# Substitutions in a minibinder against a bacterial CENP-V/GFA domain-containing protein

Target, a bacterial CENP-V/GFA domain-containing protein: MLPHQPRHLLRWLSFNVRRMASAIEGGCLCGGVRYRLHVRPKQGSDCHCEDCRRASAAPYVTWCSVPSKAIEVLSGELRRVSYADRLRSFASCCGTPLFIQDEVSSEWIDVTVASLDDPKTFPPEVAIWTEDKLPWVKLDPSRRAFRRSRDENA

Starting minibinder: MVYFFALSAEARRELILYLFEQGMSLEAVFAKLSPGASPREQRALRRMLRRYGSEGYRRLIRRRRQ

A model of the two together, with the target as the first chain:
């Protein structure tokens, strides 16, 4: 049965929409760094490249993307590392890898999905750099995989 | 020859893209750009060559210029 009063439906919608927009936050292991995304991020990728593996000490990293101006560091300090035209940001307090940015084209920033407060709502769309994939990692067969950068014509 | 790692990130990318556009292989570009580079810099150069030389990256850059 449909709601009898439109105000109740509008409150429900407003609460859920506002909750999604205001709840896109994340942080580091110890809580010393907190950040907020002011837009819903684009779904990104599981990156298996060697640099991502080494920077996070993990077999791959799940990334999502926002415009650089849409990310706000609420508290704490970042340690930034420039290497091979990439700028990686880590929580200075505990080392959690948080962001990566292309130094050449810096209008977008990628965020580690695993550092978000609700990471399960931001699954990867694809796997990239699978030529660097560790042999025991299994790819999700429902998602496209690229040997290197996402390339729909490769 | 100008030391490759003294260039800005934008200039490094454009030079690598130009050399690939001239038909050079990754190893030929590495040989051309690596003189004077430390082992750490050579490793970074190889990462840049793999990234900028990938078809997906070149498609992304062309799309952004449109």

All structures and binding effects described here come from computational prediction rather than experiment.

## 1. A44W+M48H+G56K

With A44W+M48H+G56K, the model finds the binder far less likely to bind than the starting design, the initial parent sequence. In the parent's third helix, Ala44 rests against target Tyr83 and Ala84, Met48 covers target Ala84 and Asp85, and Gly56 is peripheral. The variant cannot be placed reliably on the target. A tryptophan crowding the alanine's space is a plausible cause, but the three substitutions are not separated.

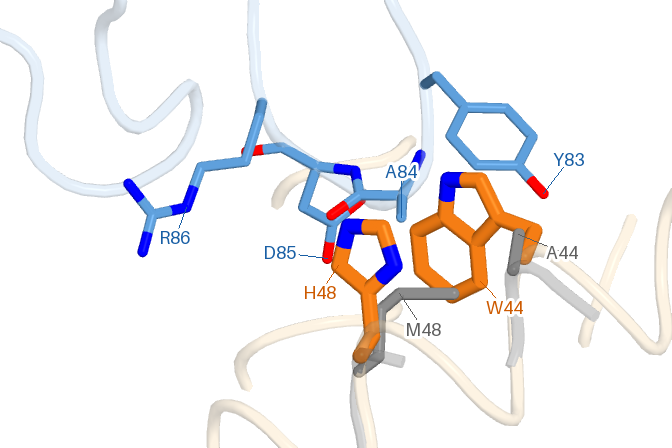
M48H and A44W laid onto the parent's pose, with old side chains gray, new ones orange, and target Tyr83, Ala84, Asp85 and Arg86 blue. Each close-up shows one of several predicted models, with close polar atoms joined by dashes; only those that persist from model to model count as bonds in the text.

## 2. A44V

A44V alone is predicted to be harmful. Binder Ala44 fits against target Tyr83 and Ala84, whereas the valine variant has no dependable binding geometry. This suggests that even two extra methyl groups are too much here.

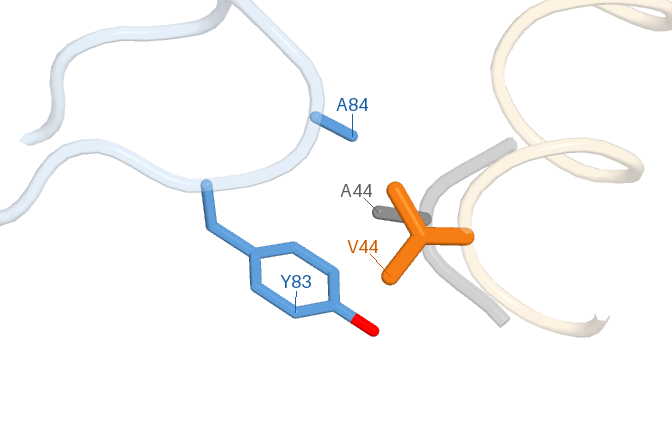
A44V beside target Tyr83 and Ala84.

## 3. S54D

S54D is far superior by the score and becomes the parent sequence. Like the serine, Asp54 in binder helix 3 lies against target Arg148 and hydrogen-bonds to target Ser149. It adds a negative charge near that arginine, which probably explains the gain. Elsewhere, binder Ala44 acquires a backbone hydrogen bond to target Tyr83.

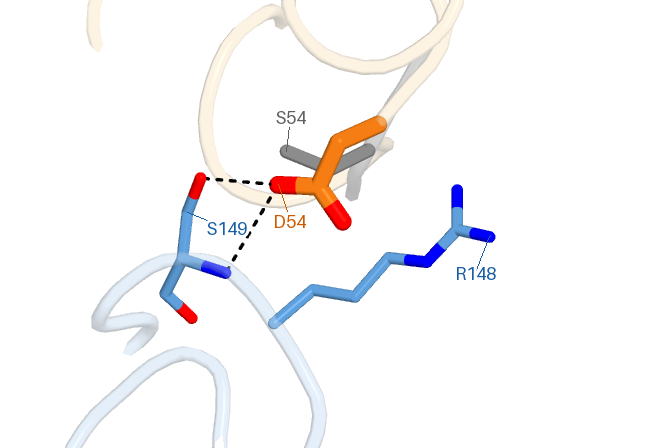
S54D with target Arg148 and Ser149.

## 4. R40V+R51K+G56K

The model rates R40V+R51K+G56K less likely to bind, so it is dropped. Binder Val40 keeps the backbone hydrogen bond to target Tyr83 but loses the arginine's packing there. Binder Lys51 trades packing against target Arg86 for contact with target Trp129 and a salt bridge to target Asp102, while binder Lys56 reaches target Asp151. The salt bridge from binder Arg43 to target Glu50 also disappears, and the losses may outweigh the gains.

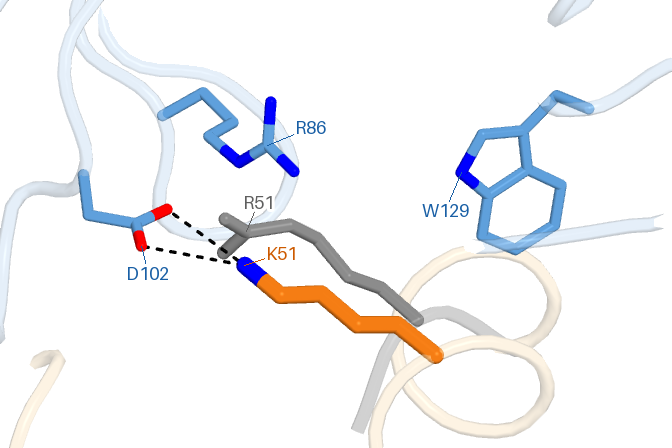
R51K among target Arg86, Asp102 and Trp129.

## 5. D54G+Y57Q+R64S

D54G+Y57Q+R64S is predicted to be very harmful. Binder Gly54 gives up the aspartate's contacts with target Arg148 and Ser149 and only grazes target Glu152. Binder positions 57 and 64 lose contacts that were already faint. Replacing a useful side chain with helix-destabilizing glycine is a likely contributor, though it is not tested alone.

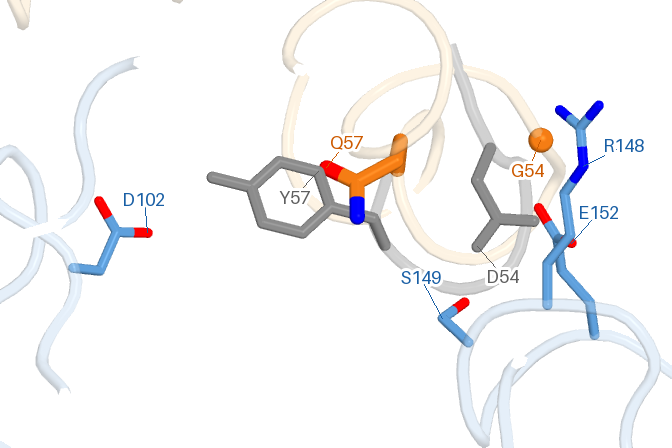
D54G and Y57Q with target Asp102, Arg148, Ser149 and Glu152.

## 6. A44V+M48I+D54S

By the score, A44V+M48I+D54S is inferior to the parent sequence. Binder Val44 still meets target Tyr83 and Ala84 but lacks the backbone hydrogen bond, and binder Ile48 no longer reaches target Asp85. Binder Ser54 hydrogen-bonds to target Ser149 but offers target Arg148 no charge. The result agrees with the single-substitution comparisons in trials 2 and 3, leaving the isoleucine's share unknown.

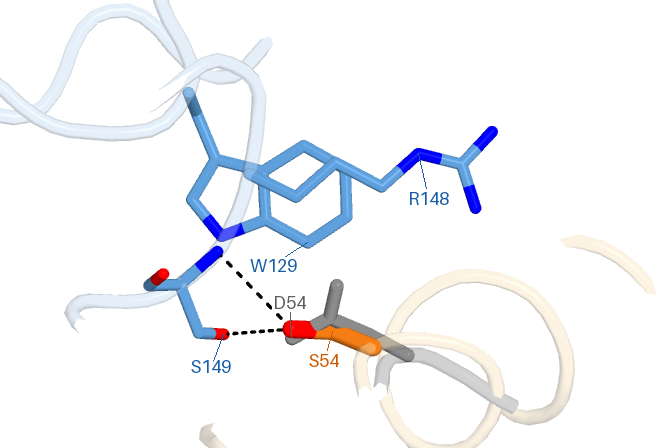
D54S near target Trp129, Arg148 and Ser149.

## 7. R40L+R50N+R63D

R40L+R50N+R63D makes binding less likely, according to the model. Binder Arg50 forms salt bridges with target Glu131 and Asp132; the shorter, neutral asparagine loses both while staying against target Trp129. Binder Leu40 lets go of target Tyr83, and binder Asp63 has no lasting contact. Losing the arginine at either 40 or 50 could account for the decline.

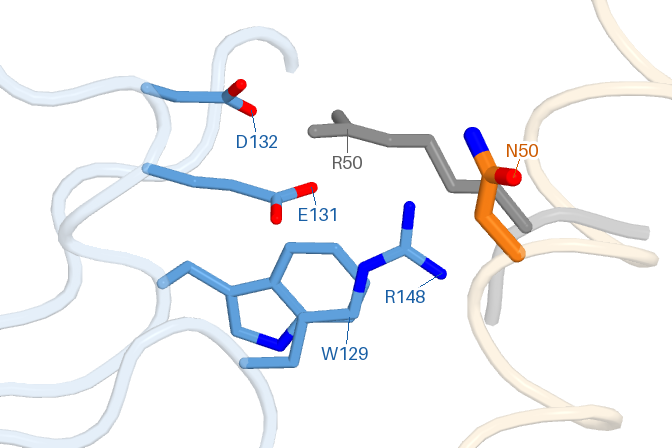
R50N with target Trp129, Glu131, Asp132 and Arg148.

## 8. D54V

D54V is far inferior by the score. The parent's Asp54 engages target Arg148 and Ser149, but the variant yields no trustworthy complex. Valine's side chain offers neither charge nor hydrogen bonding, so it appears poorly matched to this polar loop.

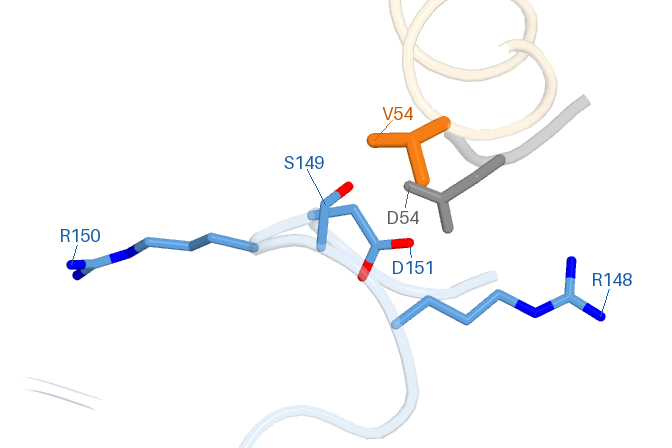
D54V beside target Arg148, Ser149, Arg150 and Asp151.

## 9. Y57A

Y57A is predicted to be harmful. Binder Tyr57, in helix 3, only brushes target Asp102 and Ser149, and alanine makes no persistent contact. Binder Arg43 loses its salt bridge to target Glu50, while binder Arg58 gains one to target Asp151. These shifts do not clearly explain the result.

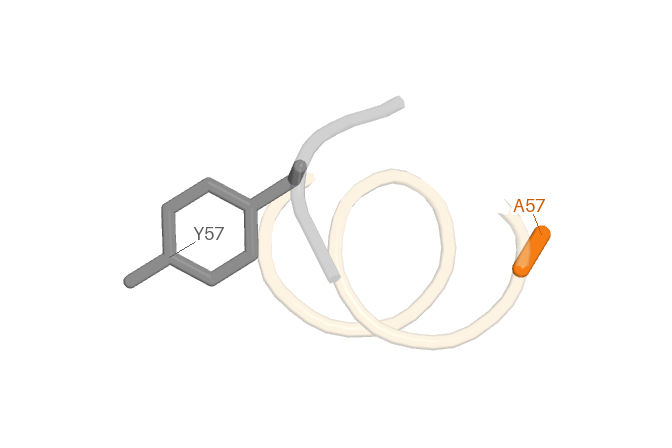
Y57A, with the old binder laid onto the new pose and no target residue near enough to draw.

## 10. Y57F

Y57F is predicted to be harmless, and the parent sequence stays unchanged. Phenylalanine has no lasting target contact either, and the bridge from binder Arg43 to target Glu50 again disappears, so that loss alone is unlikely to explain trial 9. The hydroxyl seems dispensable, while the ring may support the binder's own structure.

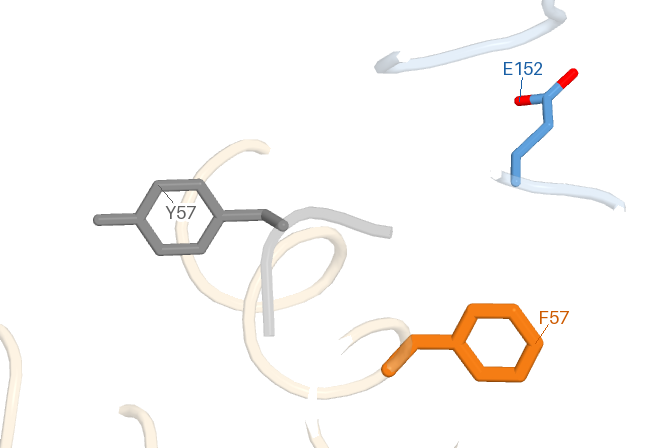
Y57F near target Glu152, with the old binder laid onto the new pose.

## 11. R47F

R47F is more likely to bind, by the model, and is carried forward. Arg47 in binder helix 3 forms salt bridges with target Glu50 and Asp51, whereas phenylalanine packs against target Cys49, Asp51 and Trp129. Binder Arg50 and Arg51 also gain packing, although binder Asp54 loses its hydrogen bond to target Ser149. Despite the nearby acids, burying a ring here may be worth more than pairing charges.

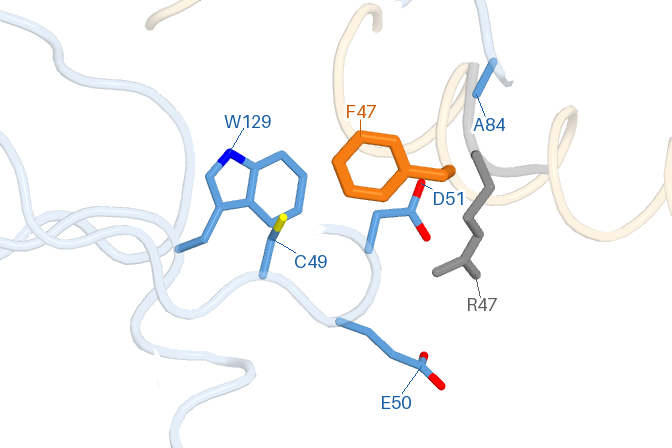
R47F among target Cys49, Glu50, Asp51, Ala84 and Trp129.

## 12. G56L

G56L is about level by the score and is not kept. Binder Gly56 skims target Arg150 and Asp151, and leucine finds no stable partner, so the added bulk probably sits outside the interface.

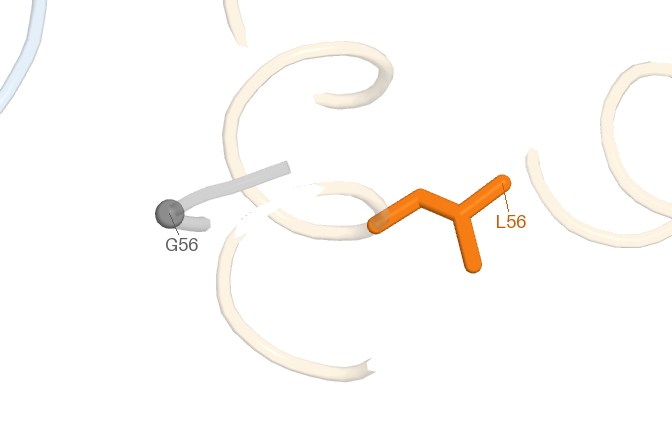
G56L, with the old binder laid onto the new pose and no target residue within drawing range.

## 13. E10A+G53E+R58M

E10A+G53E+R58M is predicted to be helpful and gives the new parent sequence. In helix 3, two previously unengaged binder positions now reach the target: Glu53 forms a salt bridge with target Arg148, and Met58 lies against target Asp151. In helix 1, binder position 10 stays at the fringe of target Val104. Either new contact could contribute, and this trial cannot divide the credit.

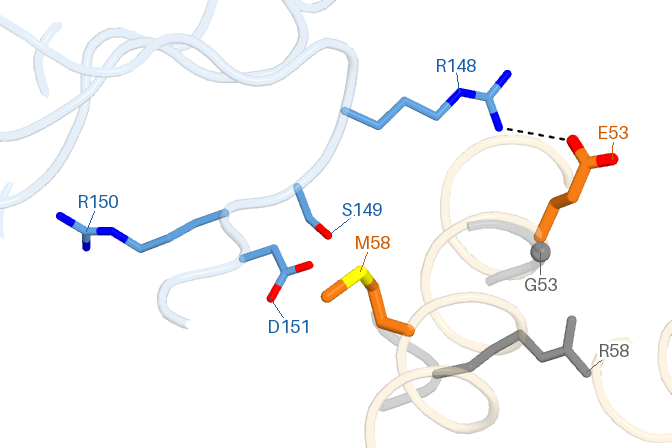
R58M and G53E with target Arg148, Ser149, Arg150 and Asp151.

## 14. A44V

On this parent sequence, A44V is far less likely to bind, by the model. Valine retains alanine's packing against target Tyr83 and Ala84 but loses the backbone hydrogen bond to the tyrosine. Binder Arg40 also releases that tyrosine, and binder Arg51 loses its salt bridge to target Asp51. The branched side chain seems to keep the helix from seating closely, consistent with trial 2.

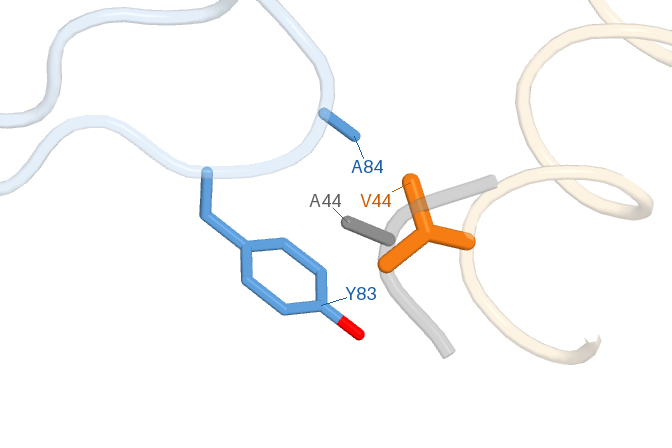
A44V against target Tyr83 and Ala84.

## 15. A9N

A9N is predicted to be neutral and is not adopted. Ala9 in binder helix 1 lightly touches target Asp85, Glu103 and Val104, while asparagine packs against the aspartate and hydrogen-bonds to the glutamate. The cost of stripping water from these polar groups may cancel the benefit.

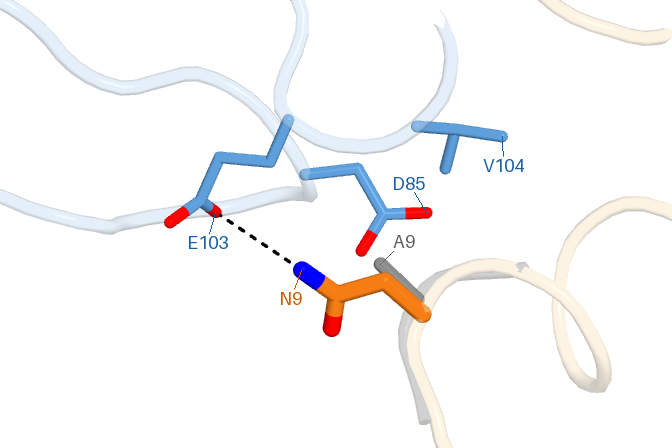
A9N with target Asp85, Glu103 and Val104.

## 16. E53I

E53I is inferior by the score. Binder Glu53's salt bridge to target Arg148 gives way to a glancing contact from isoleucine. Binder Asp54 picks up a bridge to that arginine, apparently without compensating, and binder Tyr52 loses its hydrogen bond to target Asp85. This supports a role for the glutamate in trial 13.

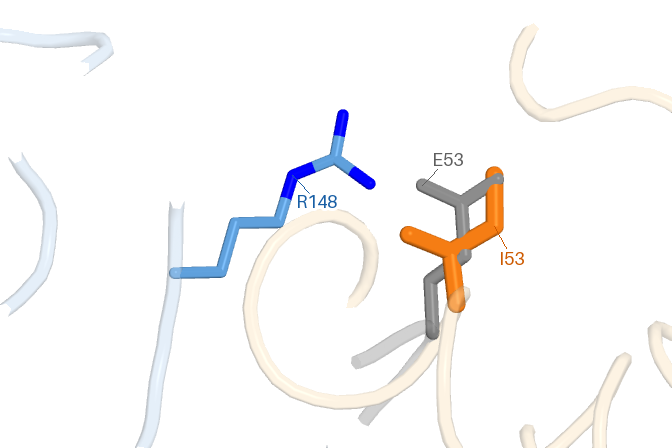
E53I beside target Arg148.

## 17. I61M

The model makes I61M less likely to bind. Neither side chain, late in binder helix 3, holds a target contact. Binder Tyr52 loses its hydrogen bond to target Asp85, and binder Asp54 comes away from target Trp129 and Arg148. The effect looks indirect, and its cause is unclear.

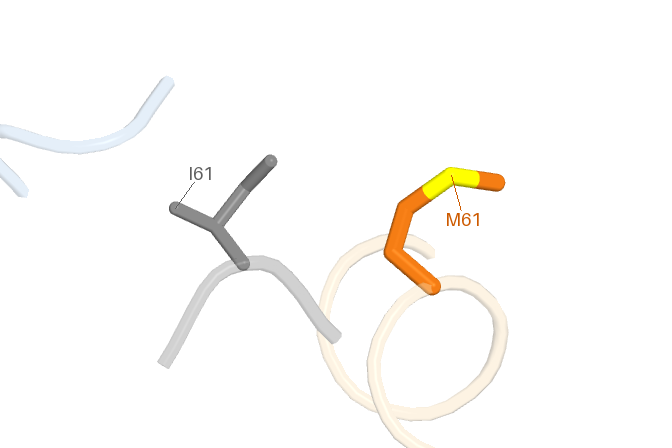
I61M, with the old binder laid onto the new pose and no target residue close enough to show.

## 18. I61V

I61V is predicted to be harmless, and the parent sequence stands. Binder Ile61 has no persistent target contact, and valine merely grazes target Asp151. Both are β-branched, unlike methionine, which may preserve the local shape.

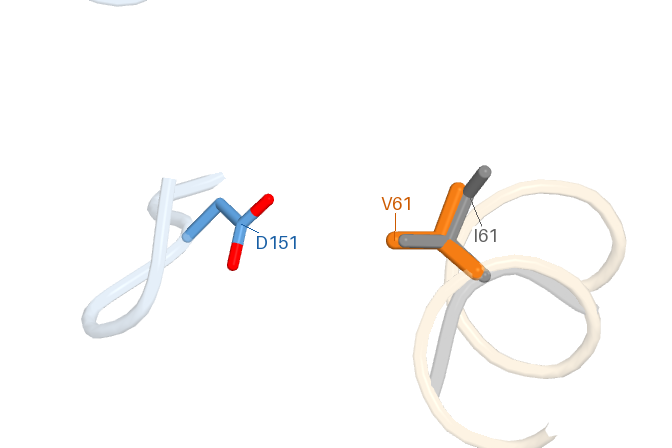
I61V near target Asp151.

## The best design and what the target wants

The best design comes from trial 13. It carries E10A+R47F+G53E+S54D+R58M, has a confidently modelled interface and is predicted to be far more likely to bind than the start.

Final sequence: MVYFFALSAAARRELILYLFEQGMSLEAVFAKLSPGASPREQRALRFMLRRYEDEGYMRLIRRRRQ

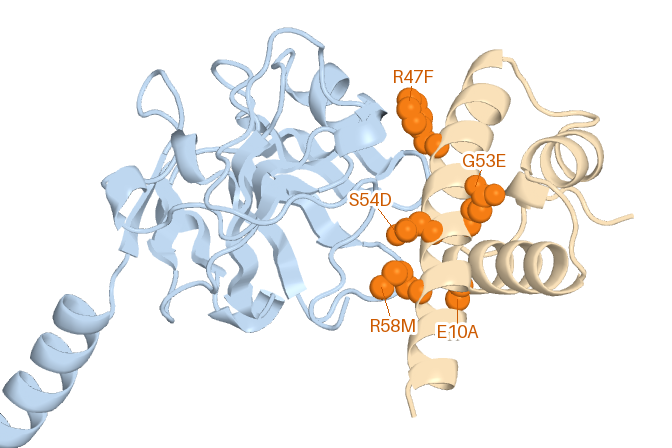
The final complex, with the target pale blue, the binder pale orange and side chains that differ from the start as orange spheres.

The predictions favor an interface carried by binder helix 3, with helix 1 adding Arg12 against target Asp85 and Arg13 against target Val104. Acidic side chains at binder positions 53 and 54 suit the target's Arg148–Ser149 loop. Binder position 47 favors phenylalanine over arginine, its ring finally resting on target Glu50, Asp51 and Tyr83, and position 44 favors a small alanine against target Tyr83 and Ala84.

Binder Arg40 on target Tyr83, Met48 on target Ala84 and Asp85, Arg50 at target Glu131 and Asp132, and Arg51 at target Asp51 also look worth keeping, though they are changed only in combinations. The predictions argue against enlarging binder residue 44, putting hydrophobic side chains at 53 or 54, removing the ring at 57 or placing methionine at 61.